Designing an antibody Fv against a Frigoribacterium OB domain

The target is an OB domain-containing protein from Frigoribacterium, and the sequence may represent just one domain of it. The binding site lies mostly on β-strands, with neighbouring loops and a short stretch of helix.

Target: MKNTITTITGTVTTVPTLTTARLVEFVVVDDRGAEFAVRAWSDVVTDAVRVGSTVTVSGTEGWVIPGRSWRREPSRTIVQAYSVDAEALLLAA

Starting Fv, heavy and light chains: VH: EVQLVESGGGLVQPGGSLRLSCAASGFPLSSPWMDWVRQAPGKGLEWVADVSPKTGTTIYNQRFKGRFTLSVDRSKNTLYLQMNSLRAEDTAVYYCARFGRIIFQMGYWGQGTLVTVSS VL: DIQMTQSPSSLSASVGDRVTITCKASQDVIGGLAWYQQKPGKAPKLLIYSGYHLATGVPSRFSGSGSGTDFTLTISSLQPEDFATYYCQQGDDDPRTFGQGTKVEIK

The two are predicted to dock like this:
Amino acid sequence: MKNTITTITGTVTTVPTLTTARLVEFVVVDDRGAEFAVRAWSDVVTDAVRVGSTVTVSGTEGWVIPGRSWRREPSRTIVQAYSVDAEALLLAA
Amino acid sequence: EVQLVESGGGLVQPGGSLRLSCAASGFPLSSPWMDWVRQAPGKGLEWVADVSPKTGTTIYNQRFKGRFTLSVDRSKNTLYLQMNSLRAEDTAVYYCARFGRIIFQMGYWGQGTLVTVSS
Amino acid sequence: DIQMTQSPSSLSASVGDRVTITCKASQDVIGGLAWYQQKPGKAPKLLIYSGYHLATGVPSRFSGSGSGTDFTLTISSLQPEDFATYYCQQGDDDPRTFGQGTKVEIK
Repeated sequence: MKNTITTITGTVTTVPTLTTARLVEFVVVDDRGAEFAVRAWSDVVTDAVRVGSTVTVSGTEGWVIPGRSWRREPSRTIVQAYSVDAEALLLAA
Repeated sequence: EVQLVESGGGLVQPGGSLRLSCAASGFPLSSPWMDWVRQAPGKGLEWVADVSPKTGTTIYNQRFKGRFTLSVDRSKNTLYLQMNSLRAEDTAVYYCARFGRIIFQMGYWGQGTLVTVSS
Repeated sequence: DIQMTQSPSSLSASVGDRVTITCKASQDVIGGLAWYQQKPGKAPKLLIYSGYHLATGVPSRFSGSGSGTDFTLTISSLQPEDFATYYCQQGDDDPRTFGQGTKVEIK
């Protein structure tokens, strides 16, 4: 299987939510305003990953959840992540 | 190269117990979730359970009502399925599978091991 | 549980035919839809992940499409090696579930 790996950096804007026993979901917004619906293994998402955290996410881009422009809701790219790294300074503060 | 080799299948009487092994090579049992999937003769695929080798967290298909237990021995790079109170309907080929780097899919499968539950 | 229903249960086709297999989920599946091929006596082989991405080494005649509850596997020009049973699988919710399978047979 050929891996298509992408890396994004941005701010966590929704509360990381356990959608199954193995998966956590949250939204990351990058510096251009693009929204990513991140799905990550629960065992790689630490307590440092919370609303306001700066994170770097490595995974595979999936399909796009269409936005609803009439509700001003942007499209979101799904990222199926195997790695989520949070900026350590947020924990220390 | 990634390989998964199941063993421990065989003939067992109803009510009996059996422990299946899945020896992994080409990767450490550390991060990707590992799965057991079974297939009764002539039937479709049925998910049994999975485990995170990193945390030990296990998720079971409720149909098995606590009769099956997964465990991981990371020092032996081996996954185990303990099956108790076996019934005739548990007769199946049992596959060990691993998610690839991309979640939601089982990219690597072993060859399977046959469990036959019969008098 | 998310139930996965495949159609048809079996089909007969000739080499060169376009084959379409559908999979309907009882609830929305957002990201975890996969398709597997299984030949007799062998383990399943991943064909399609995340609804439409080809797994490594899978010929381009295979494609996946659909979203929400309705998904399709298409083989654009059936080859002799494609006679097999095909399964869809959702990974969005526990328990993981498979469709009942679609057997593709030579006509």

The site offers aromatic side chains (W41, W63, Y82), aliphatic ones (L23, I65), polar ones (T60, Q80) and charges (R22, R39, D43). Antibody residues are labelled heavy-chain or light-chain and numbered sequentially along each chain, not by an antibody scheme. All structures and effects here come from computer prediction, and none has been measured. Each mutant is compared with the parent sequence, the best design up to that point.

1. The first mutant combines heavy-chain F99Y with light-chain T56N and D93F. The phenylalanine lies against target W41, while the other two residues have no lasting contact. The modelled interaction is essentially unchanged, and the parent sequence stays. Tyrosine keeps the W41 contact, and the new light-chain residues only graze target N3 and T20, probably too lightly to matter.

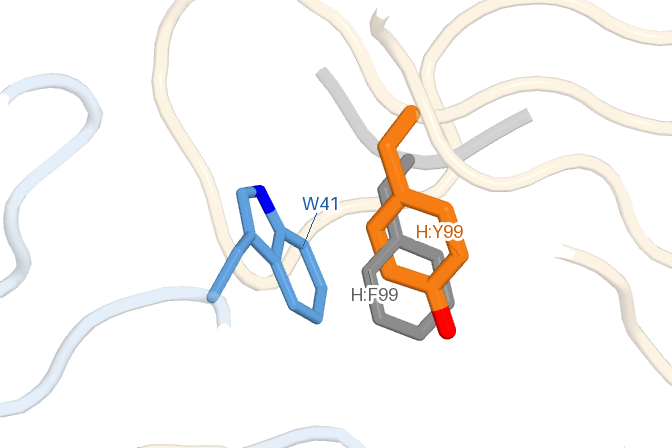
Heavy-chain F99Y beside target W41, with the old side chain gray, the new one orange and the target blue. These views use one predicted model apiece and draw its polar contacts as dashes; some don't hold up in repeat predictions, and the text doesn't count them.

2. Next come heavy-chain S52F and light-chain H53N and R96W. The serine makes no consistent contact, the histidine brushes target E61 and G62, and the arginine sits against the like-charged target R22. The modelled interaction gets stronger, and all three substitutions are carried forward. Phenylalanine meets target D43, asparagine hydrogen-bonds to the E61 backbone, and tryptophan covers T20 and R22. Heavy-chain R101 also gains a salt bridge to D43, while heavy-chain I103 largely withdraws. Relief of charge repulsion plausibly helps, but no substitution is tested alone.

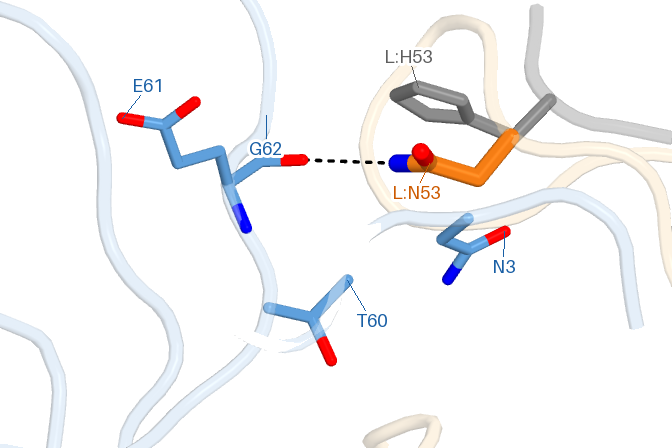
Light-chain H53N with target N3, T60, E61 and G62.

3. This mutant carries light-chain I30Y, A55H and D92E. The isoleucine touches target E25, R39 and I65, the alanine has no regular partner, and the aspartate pairs with R39 near the like-charged E25. The modelled interaction becomes much weaker, with no reliable binding pose. A longer acid might fit poorly between R39 and E25, though any of the substitutions could be responsible.

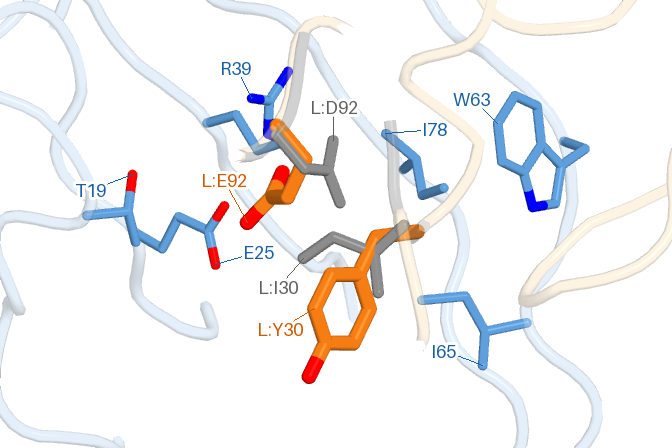
Light-chain I30Y and D92E overlaid on the parent's pose, near target E25, R39, W63 and I65.

4. Heavy-chain D50E lengthens an acid that forms a salt bridge with target R22. A much weaker modelled interaction results. Glutamate keeps the bridge, but R22 loses its contacts with heavy-chain I59 and light-chain D94, and the hydrogen bond to target E61 disappears. The extra methylene probably shifts the arginine away from its other partners: conserving charge need not conserve geometry.

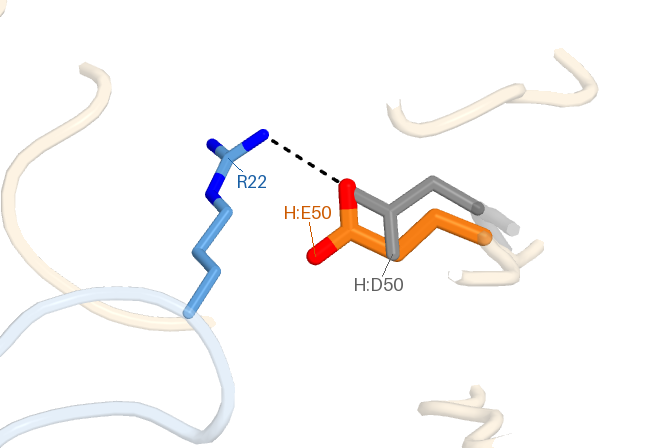
Heavy-chain D50E with target R22.

5. Heavy-chain R101Q accompanies light-chain G32H and N53D. The arginine bridges to target D43 and engages W41 through both packing and a backbone hydrogen bond. The glycine skims target R39, W63 and Q80, and the asparagine bonds to the E61 backbone. The modelled interaction weakens sharply, leaving no trustworthy pose. Possible causes include the lost positive charge, crowding at the glycine and a new acid beside E61.

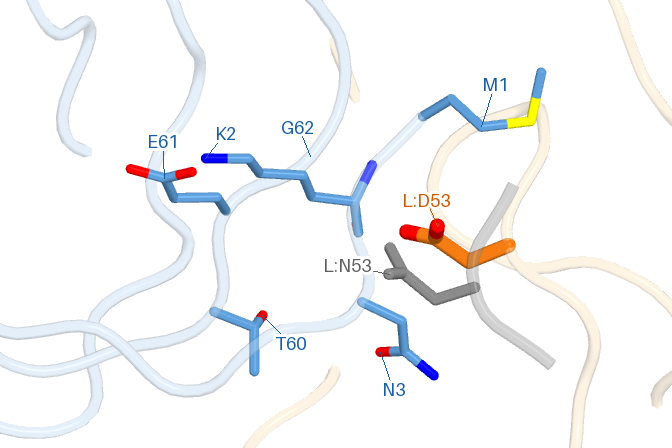
Light-chain N53D with target N3, T60, E61 and G62.

6. Here heavy-chain R101K and I103F join light-chain G32A. The arginine and glycine have the contacts just described, and the isoleucine only grazes target Q80. The modelled interaction is far weaker, and the Fv cannot be placed with confidence. Lysine keeps the charge but lacks the flat guanidinium group that may suit W41. Since mutants 5 and 6 both also enlarge light-chain G32, neither isolates the arginine's role.

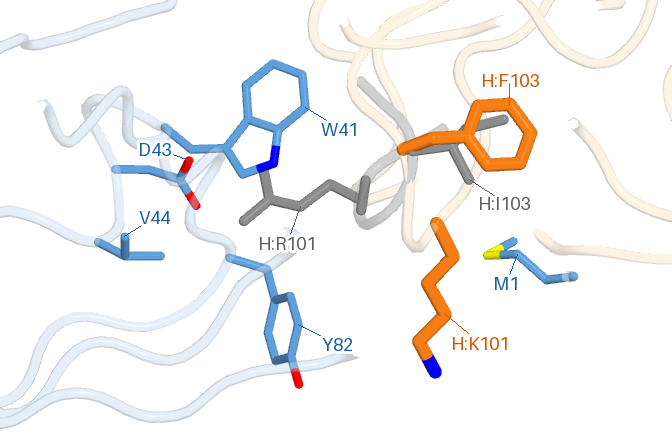
Heavy-chain R101K and I103F overlaid on the parent's pose, near target W41, D43, V44 and Y82.

7. The substitutions are heavy-chain F52W and light-chain N53S and D92T. The original residues respectively touch target D43, bond to the E61 backbone and pair with R39. Again the modelled interaction is much weaker, with no dependable pose. Threonine cannot form the salt bridge, and tryptophan may be too bulky, but these explanations cannot be separated.

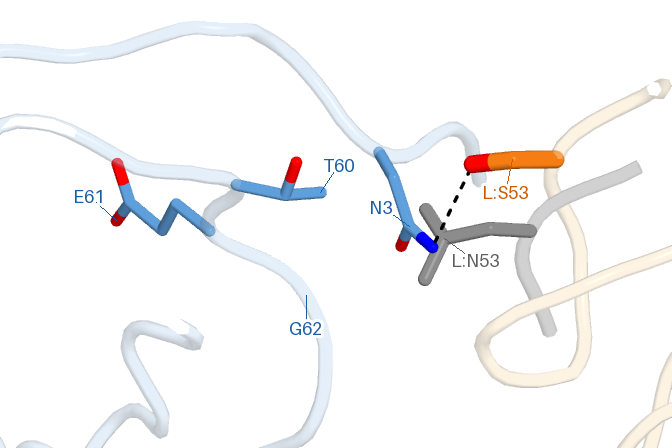
Light-chain N53S with target N3, T60, E61 and G62.

8. Heavy-chain G100Y puts a large ring on a CDR-H3 residue that just reaches target W41. The modelled interaction gets weaker. Tyrosine finds no stable partner, and light-chain N53 loses its bond to target E61. The contacts explain little, though the loop may need glycine's backbone freedom.

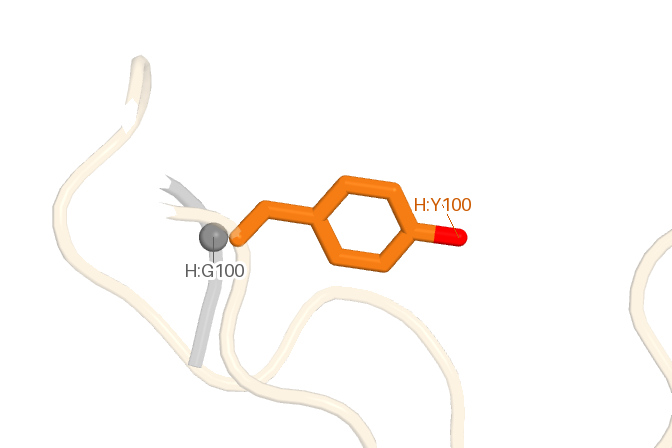
Heavy-chain G100Y, with no target residue near enough to draw.

9. Heavy-chain F99A is paired with light-chain G51E and Y52R. The phenylalanine rests on target W41 and the glycine skims W63. The tyrosine lies against G62 and W63 and bonds to the G62 backbone. The modelled interaction weakens greatly, and no convincing pose emerges. Removing a ring from beside each target tryptophan probably costs nonpolar packing, and the new charges may add to the loss.

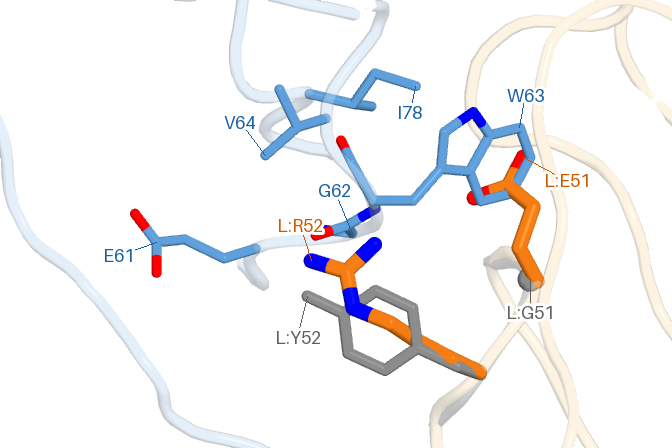
Light-chain Y52R and G51E overlaid on the parent's pose, near target E61, G62, W63 and I78.

10. Heavy-chain F99I, on its own, replaces the ring against target W41 with a branched aliphatic group. This gives a stronger modelled interaction and a new parent sequence. Isoleucine still touches W41, although hydrogen bonds from light-chain N53 to target E61 and from the light-chain G91 backbone to R39 are lost. No new contact explains the gain. Read with the tyrosine and alanine mutants, it suggests that moderate nonpolar bulk fits here and a ring is unnecessary.

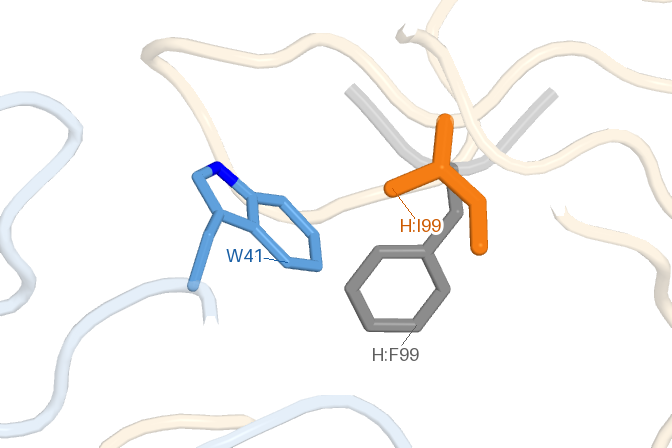
Heavy-chain F99I with target W41.

11. Light-chain I30Y, Y52F and G91S come together. In this parent, the isoleucine contacts target I78, the tyrosine covers G62 and W63 with a hydrogen bond to the G62 backbone, and the glycine brushes R39. The modelled interaction strengthens, so this mutant becomes the parent sequence. The new tyrosine reaches target I65, phenylalanine keeps the G62 and W63 packing without the hydrogen bond, and serine has no lasting contact. Better nonpolar packing may be the reason, though the credit cannot be divided. I30Y also appears in mutant 3, so its effect there may have depended on the accompanying residues.

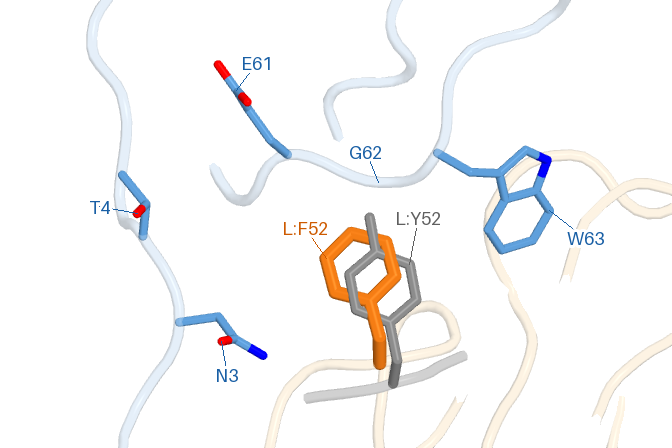
Light-chain Y52F with target N3, E61, G62 and W63.

12. Light-chain Y30F, F52Y and N53Y alter residues that touch, respectively, target I65, the G62–W63 pair and N3. The modelled interaction holds about level, and the parent is kept. Light-chain F30 adds target R39, light-chain Y52 bonds to the G62 and W63 backbone, and light-chain Y53 spreads over K2, N3, T60 and E61. More contacts bring no net predicted gain, perhaps because burying polar groups costs as much as their bonds return.

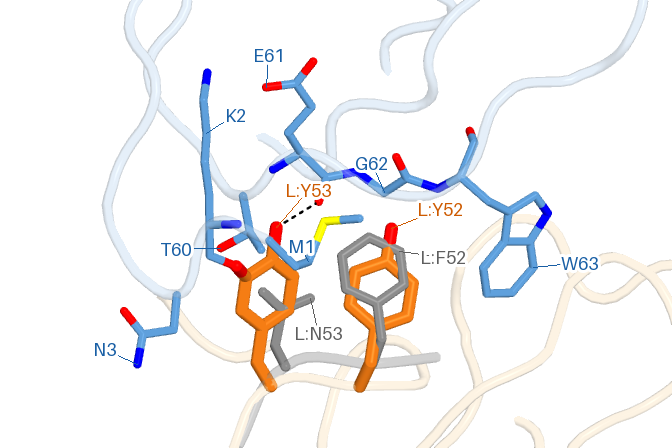
Light-chain N53Y and F52Y with target K2, N3, T60, E61, G62 and W63.

13. Heavy-chain F104L comes with light-chain G31F and S50N. The phenylalanine nestles among target L23, W41, Q80, A81 and Y82. The glycine skims W63, I78 and Q80, and the serine hydrogen-bonds to Q80. The modelled interaction turns far weaker. Leucine no longer reaches A81 or Y82, the new light-chain ring meets R39 and I78, and asparagine bonds to T60 instead. Looser packing and lost bonding around Q80 are plausible causes.

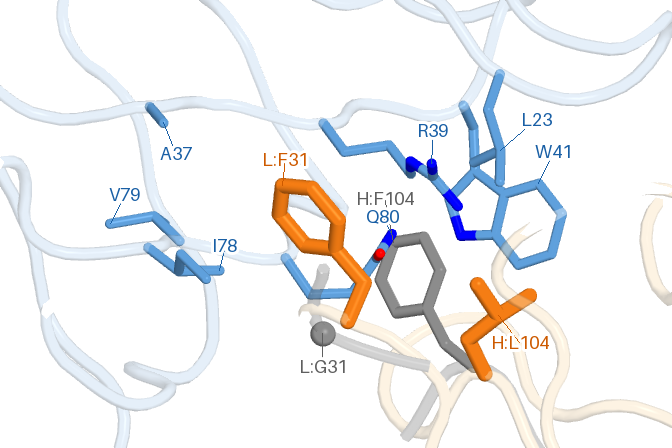
Heavy-chain F104L and light-chain G31F with target L23, R39, W41, I78 and Q80.

14. Light-chain S50V, L54A and D92L change the hydrogen-bond partner of target Q80, a residue grazing N3 and the salt-bridge partner of R39. The result is a weaker modelled interaction. Valine lies against T60 and Q80, alanine loses contact, and the new leucine only brushes R39. Light-chain N53 picks up a bond to target T4, but this apparently cannot offset the lost polar pairings.

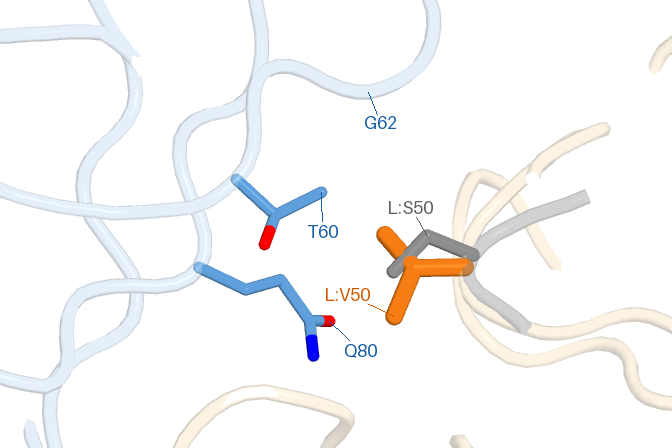
Light-chain S50V with target T60, G62 and Q80.

15. Light-chain V29T, Y49L and D94A replace residues that respectively touch target W63, rest on T60 and form a salt bridge with R22. The modelled interaction becomes far weaker, and the pose is uncertain. Added polarity beside W63, the missing ring and the missing charge could each contribute.

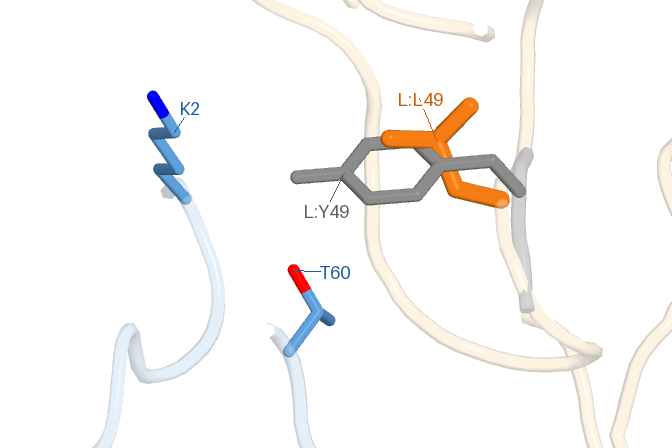
Light-chain Y49L overlaid on the parent's pose, near target K2 and T60.

16. Heavy-chain F104L is now combined with light-chain Y30F and Y49R. The old rings occupy the patch from target L23 to Y82, touch I65 and rest on T60, respectively. The modelled interaction weakens markedly. Leucine again misses A81 and Y82, the light-chain replacements make only glancing contacts, and light-chain S50 loses its bond to Q80. The recurrence suggests that leucine underfills this patch, although F104L is never tested alone.

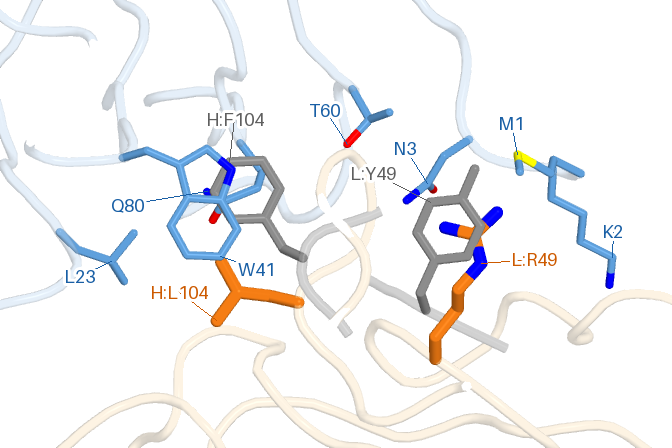
Heavy-chain F104L and light-chain Y49R with target N3, L23, W41, T60 and Q80.

17. Heavy-chain S31K and F52N join light-chain L33P. The serine grazes target D43, the phenylalanine lies against it, and the leucine touches W63. The modelled interaction is much weaker. Lysine finds no steady partner, asparagine hardly reaches D43, and heavy-chain R101 stops packing against target W41. Proline keeps the W63 contact but may distort the backbone, and losing the ring may loosen the D43 side of the interface.

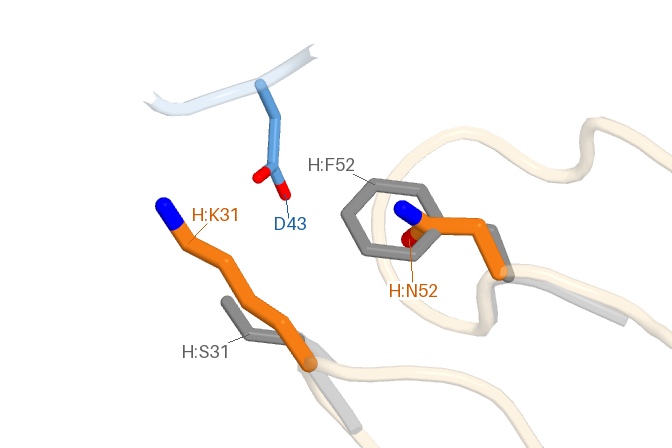
Heavy-chain F52N and S31K with target D43.

The best design is mutant 11, which carries heavy-chain S52F and F99I and light-chain I30Y, Y52F, H53N, G91S and R96W. Its modelled interaction is far stronger than that of the starting Fv, and its interface is predicted with confidence.

Final Fv: VH: EVQLVESGGGLVQPGGSLRLSCAASGFPLSSPWMDWVRQAPGKGLEWVADVFPKTGTTIYNQRFKGRFTLSVDRSKNTLYLQMNSLRAEDTAVYYCARIGRIIFQMGYWGQGTLVTVSS VL: DIQMTQSPSSLSASVGDRVTITCKASQDVYGGLAWYQQKPGKAPKLLIYSGFNLATGVPSRFSGSGSGTDFTLTISSLQPEDFATYYCQQSDDDPWTFGQGTKVEIK

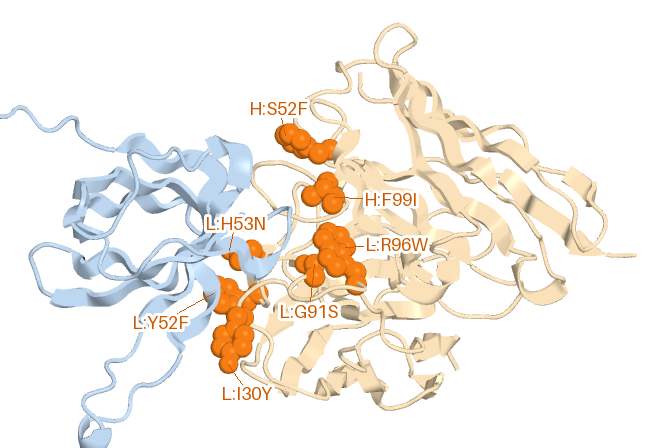
The final complex, with the target pale blue, the Fv pale orange and the side chains that differ from the start as orange spheres.

The predictions favor nonpolar cover for both target tryptophans. W41 takes heavy-chain W33, a branched I99 and the ring of F104, which extends to target Y82. W63 takes light-chain V29, L33, F71 and an aromatic residue at 52, with further light-chain rings at 30 and 49 against target I65 and T60.

They also favor precisely placed polar partners. Target R22 is held by short acids, heavy-chain D50 and light-chain D94, with neutral light-chain W96 alongside. Target R39 pairs with light-chain D92, Q80 with light-chain S50, and D43 with heavy-chain R101, flanked by heavy-chain F52.

The clearest things to avoid, each tested alone, are lengthening heavy-chain D50 and putting a large ring at heavy-chain G100. Combined substitutions argue more tentatively against shrinking heavy-chain F104, removing salt bridges, enlarging light-chain G31 or G32, and placing a positive charge beside target R22.